The target is a DUF2087 domain-containing protein from Actinomycetes.

Target sequence: MEQDDSASADGTPADGQRPADWRPVVAALANRDARAVWAQLIADGAPASEMSPARQRRALALLESVGLVRRADGVHEPVDTAFRELLATSASLQPRRTGVERFLRPDGRIDRFPAAADDRAALLAHIGDRVLADGETVTERELTERLTRFGDDPVTLRRYLVDAGILVRTRSGSEYARADVPADS

Starting binder sequence: MNIRDFLMRNRDHPVVRETIAILRDAGVTEERLRRAERKAEEMEDGLEVILYLLLVAALAELERRRR

All structures and binding effects here are model predictions, and experiments might show something different.

Were the binder to take on M1I+I22L+L54F, the predicted result would be a large loss of binding. The variant has no reliable pose. In the starting design, binder I22 packs against target L29, A30 and R35, and binder L54 against target V26 and L29, while binder M1 makes no steady contact. Reshaping neighbouring hydrophobic side chains may spoil a close fit, though no single replacement can be blamed.

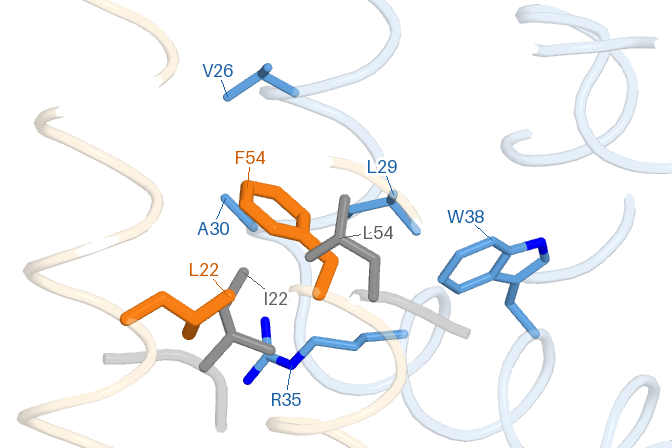
L54F and I22L beside target V26, L29, A30 and R35, with old side chains gray, new ones orange and target residues blue. Each close-up shows one of several predicted models, with close polar atoms joined by dashes; a bond that most other predictions lack is treated as absent in the text.

Grafting I22S+D45S+A58S onto the parent, still the starting design, greatly loosens its predicted grip. The model cannot place this variant with confidence. Serine is small and polar, probably a poor substitute for the hydrophobic bulk of binder I22 or for binder A58, which rests against target R35 and W38. The step also removes binder D45, a loop residue that hydrogen-bonds to target S92 and the L93 backbone.

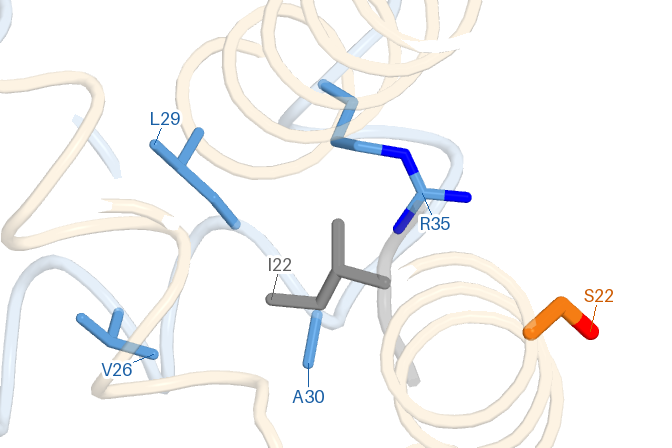
I22S laid onto the parent's pose, near target L29, A30 and R35.

Seemingly, the L55E variant's predicted affinity is higher than the parent's. Position 55, in the binder's fourth helix, packs against target W38 with either side chain. Glutamate's methylene groups can lie against an aromatic ring, but the contacts do not explain the gain. L55E is carried forward.

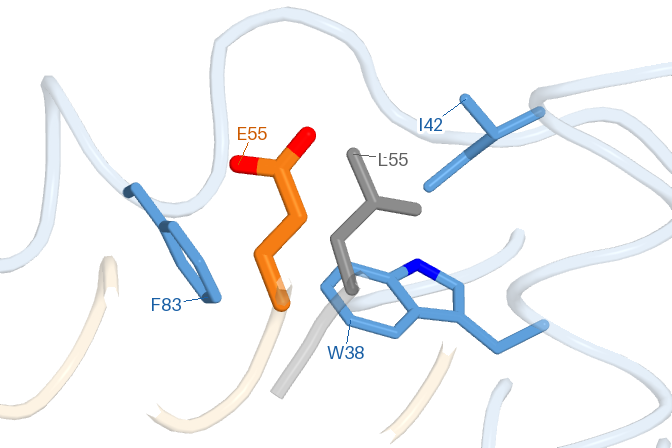
L55E with target W38, I42 and F83.

The R9E variant is compared with the new parent, and its computed binding is judged about equivalent. In the binder's first helix, R9 forms a salt bridge with target E101. Binder E9 instead makes a salt bridge and a backbone hydrogen bond with target R96, and touches target T98. This stretch of the target offers partners of both charges, which may explain the even trade. The parent stays.

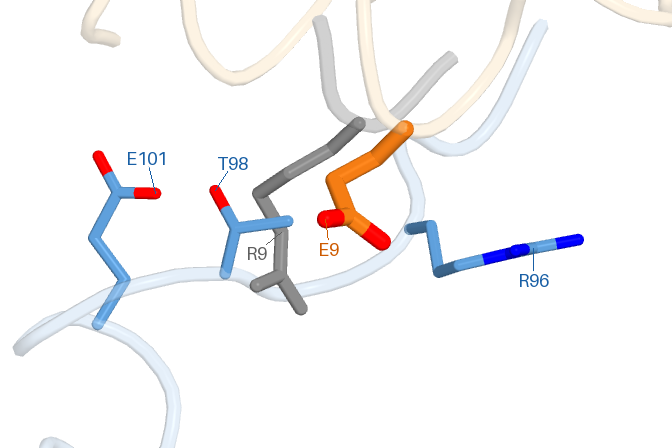
R9E with target R96, T98 and E101.

Summary for A57Y: a large predicted setback. Binder A57, in the fourth helix, only grazes target R35, and with tyrosine there no dependable pose emerges. The ring probably needs more room than the site has, so a light contact need not mean spare space.

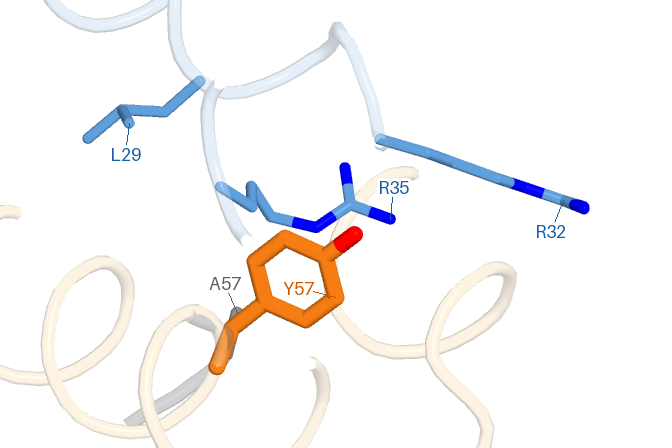
A57Y laid onto the parent's pose, near target L29, R32 and R35.

With R9E+E48D+L54I, the expected result would be a large loss of binding. The pose becomes uncertain. R9E was neutral alone, which puts suspicion on the other replacements. Aspartate shortens binder residue 48, which lies against target L87, and isoleucine moves the branch of binder residue 54 closer to the helix backbone, possibly disturbing its fit against target V26 and L29.

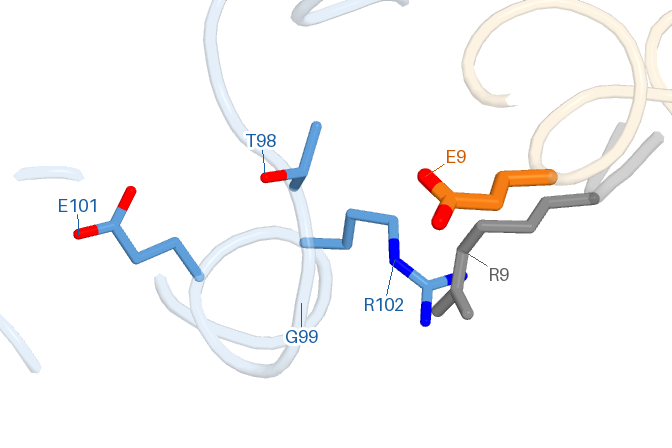
R9E with target T98, G99, E101 and R102.

Putting L54V into the parent loosens its modelled grip. The shorter valine keeps target L29 but no longer reaches target V26. Elsewhere, binder D45 gains a hydrogen bond to target S92, but binder R9 loses its salt bridge and binder E61 its packing against target R32 and R35. Leucine's length and shape appear to suit this site, consistent with the predicted losses in the steps containing L54F and L54I.

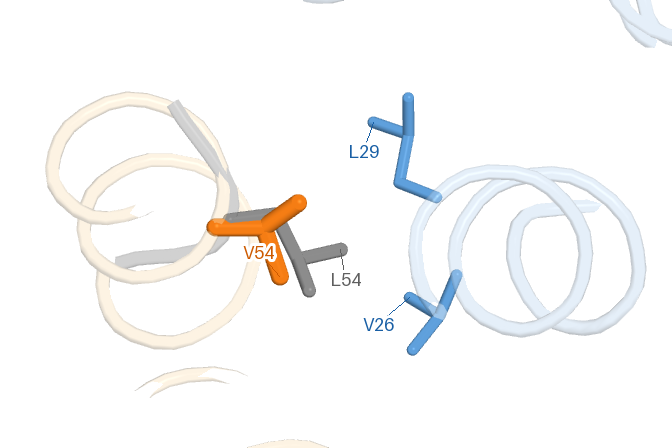
L54V with target V26 and L29.

The R9E+E18M+L51F variant appears to have a higher computed affinity than the parent. Binder F51 keeps leucine's contacts with target F83, L86 and L87 and also reaches target W22, as befits a larger ring among aromatic and aliphatic neighbours. In the second helix, binder M18 covers target V26 and A27, where glutamate met only V26. Binder E9 gives up the salt bridge to target E101 and just brushes target T98, G99 and V100. Binder M1 now touches target P95, and binder D45 engages target S92 and L93. Better hydrophobic packing is a plausible cause, but neither E18M nor L51F is tested alone. All three replacements enter the parent.

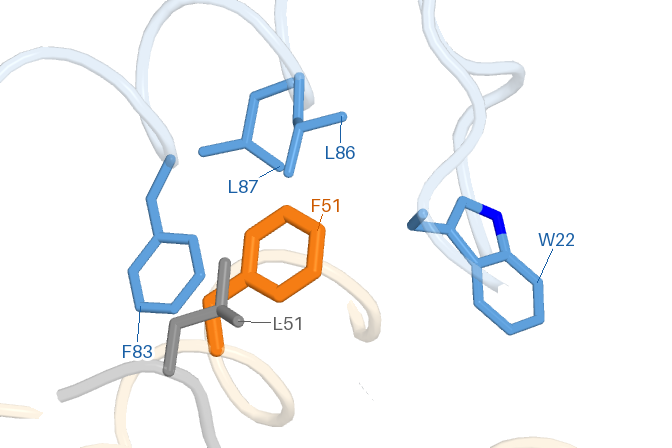
L51F with target W22, F83, L86 and L87.

Set against this parent, the H13E variant is judged about equivalent in predicted binding. Binder H13, in a loop, rests on target L93, whereas glutamate finds no lasting partner. Binder V15 meanwhile gains contact with target V26. The histidine contact seems dispensable, and the replacement is not kept.

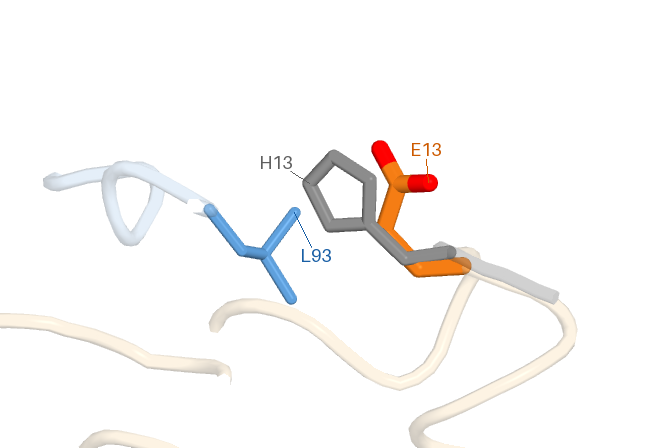
H13E with target L93.

For L47Q, the prediction is a large setback. Binder L47, near the start of the fourth helix, packs against target W22. Glutamine leaves that ring for target L87 and L93 and hydrogen-bonds to the backbone of target S90 and L93. Binder D45 and G46 lose their own hydrogen bonds to the target L93 backbone, and D45 its packing on target S92. The new polar contacts seem a poor exchange for a hydrophobic anchor and the existing loop pairing.

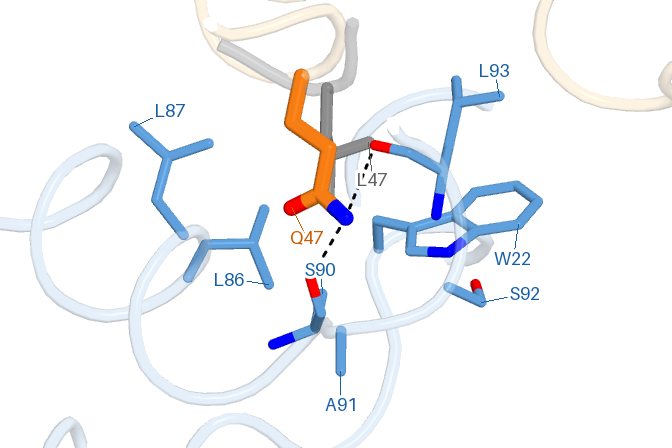
L47Q with target W22, L87, S90 and L93.

If the binder took on N10L+E37K+R65M, the modelled result would be a large loss of binding. Binder N10 lies against target P95, but leucine does not, and binder F6 loses P95 too. Binder residue 37 has no steady contact in either form. Near the binder's C-terminus, M65 keeps target A36 but lacks arginine's salt bridge to target D33 and hydrogen bond to the target R32 backbone. New contacts from binder A58 to target A39 and binder E61 to target R32 apparently do not compensate.

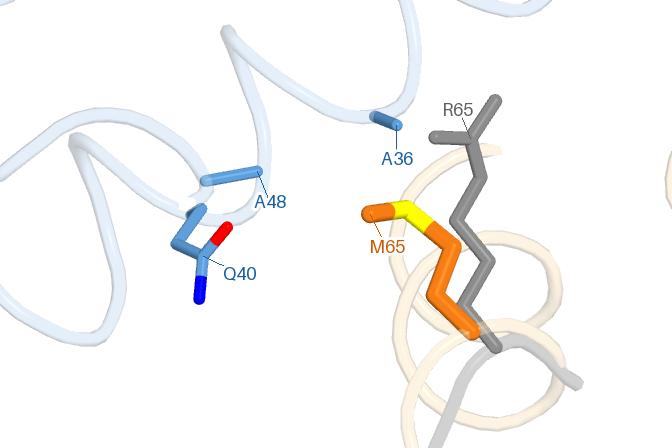
R65M with target A36, Q40 and A48, the old binder laid onto the new pose.

Grafting R65W onto the parent leaves its predicted grip essentially unchanged. Tryptophan also gives up arginine's polar contacts, but it packs against target A36, A48 and M51 and removes a positive charge near target R55. Binder D12 gains a salt bridge to target R96. The polar contacts at binder position 65 thus look replaceable, so their loss may not be the main cause of the previous result. The parent keeps R65.

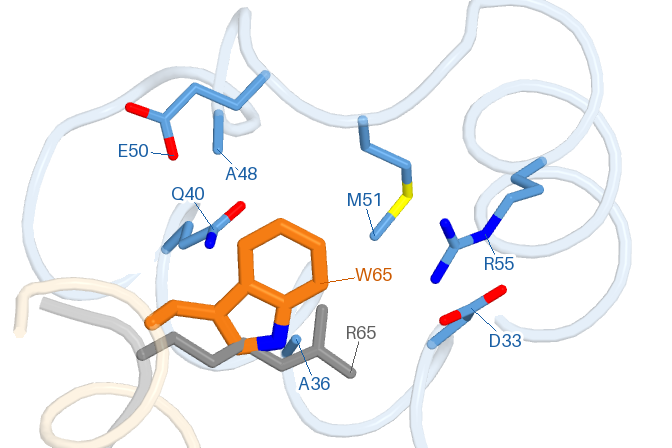
R65W with target D33, A36, A48, M51 and R55.

Seemingly, the H13S+D25W+A26W variant's predicted affinity is far lower than the parent's. No trustworthy pose is found. Binder D25, in the second helix, forms salt bridges with target R32 and R35, and binder A26 sits at the edge of target R35. Adjacent tryptophans remove that charge pairing and probably crowd the site. They are likelier causes than H13S, since H13E was tolerated.

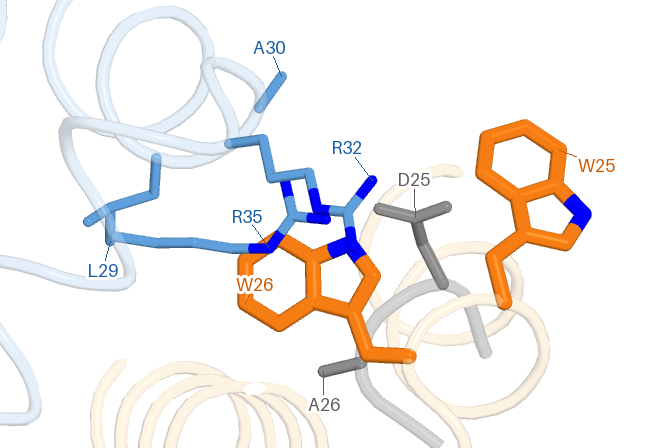
D25W and A26W with target L29, A30, R32 and R35.

In comparison with the parent, the V49L variant's computed binding is judged much the same. Neither side chain at this position in the binder's fourth helix makes steady contact with the target, so a conservative swap plausibly has little to affect. It is not carried forward.

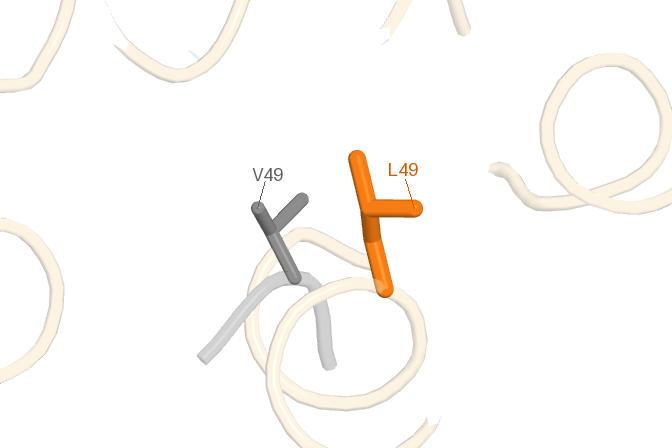
V49L, with no target residue close enough to be drawn.

Summary for I22Y+E41D+F51Y: a large expected setback. The pose shifts. Binder Y22 keeps only target R35, losing L29 and A30, and binder Y51 keeps only target F83, losing W22, L86 and L87. Binder residue 41 stays out of contact, while binder M1, M18 and D45 each lose some packing. Tyrosine may be too bulky at 22, and its hydroxyl ill suited to the hydrophobic site at 51, but the step cannot separate these effects.

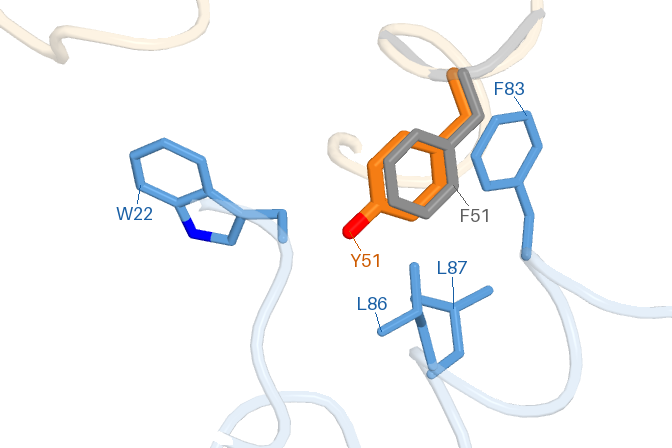
F51Y with target W22, F83, L86 and L87, the old binder laid onto the new pose.

Were the binder to take on E37S+I50V+A60S, the predicted result would be an improvement in binding. None of these positions touches the target steadily, before or after. Binder A58 and L59 gain packing against target A39 and I42 respectively, binder E61 and R65 leave target A36, and binder R64 no longer sits near the like charge of target R32. The fourth helix may settle differently, but any effect is indirect and cannot be assigned to one replacement. All three are kept.

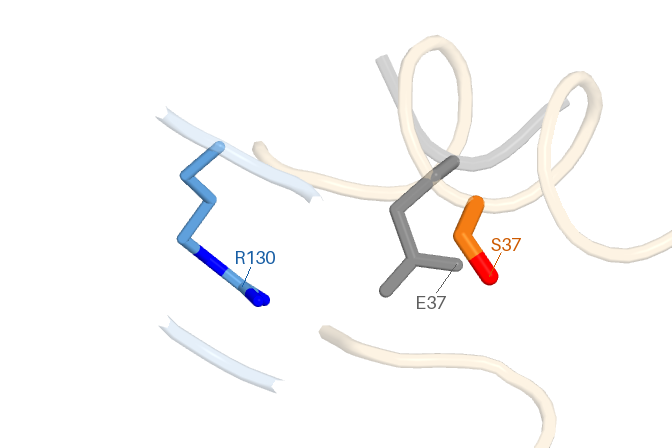
E37S with target R130.

This variant is the best overall. It carries R9E+E18M+E37S+I50V+L51F+L55E+A60S, has a confidently modelled interface and is predicted to bind far better than the starting design.

Final binder sequence: MNIRDFLMENRDHPVVRMTIAILRDAGVTEERLRRASRKAEEMEDGLEVVFYLLEVAALSELERRRR

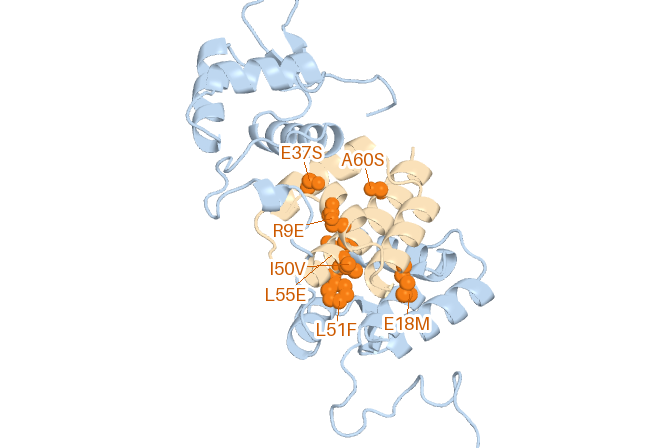
The whole final complex, with the target pale blue, the binder pale orange and side chains that differ from the start as orange spheres.

Against this target, the predictions favor a closely fitted hydrophobic core from the binder's second and fourth helices. Leucine at 47 and phenylalanine at 51 cover the patch of target W22, F83, L86 and L87. Methionine at 18, isoleucine at 22 and leucine at 54 cover target V26, A27, L29 and A30. The clearest evidence is for L47 and L54, where single replacements lower predicted binding. Glutamate is preferred to leucine at binder position 55, beside target W38.

Around the core, the best model places acidic binder residues D25 and E61 by the target R32/R35 pair, binder R66 by target D44, and binder D45 and G46 along the target L93 backbone. Binder positions 9, 13, 49 and 65 each tolerate a replacement. The predictions argue against glutamine at 47, a shorter side chain at 54 and a large ring at 57. Less certainly, because the evidence comes from combined steps, they also disfavor reshaping 22, tyrosine at 51 and bulk at 25 and 26.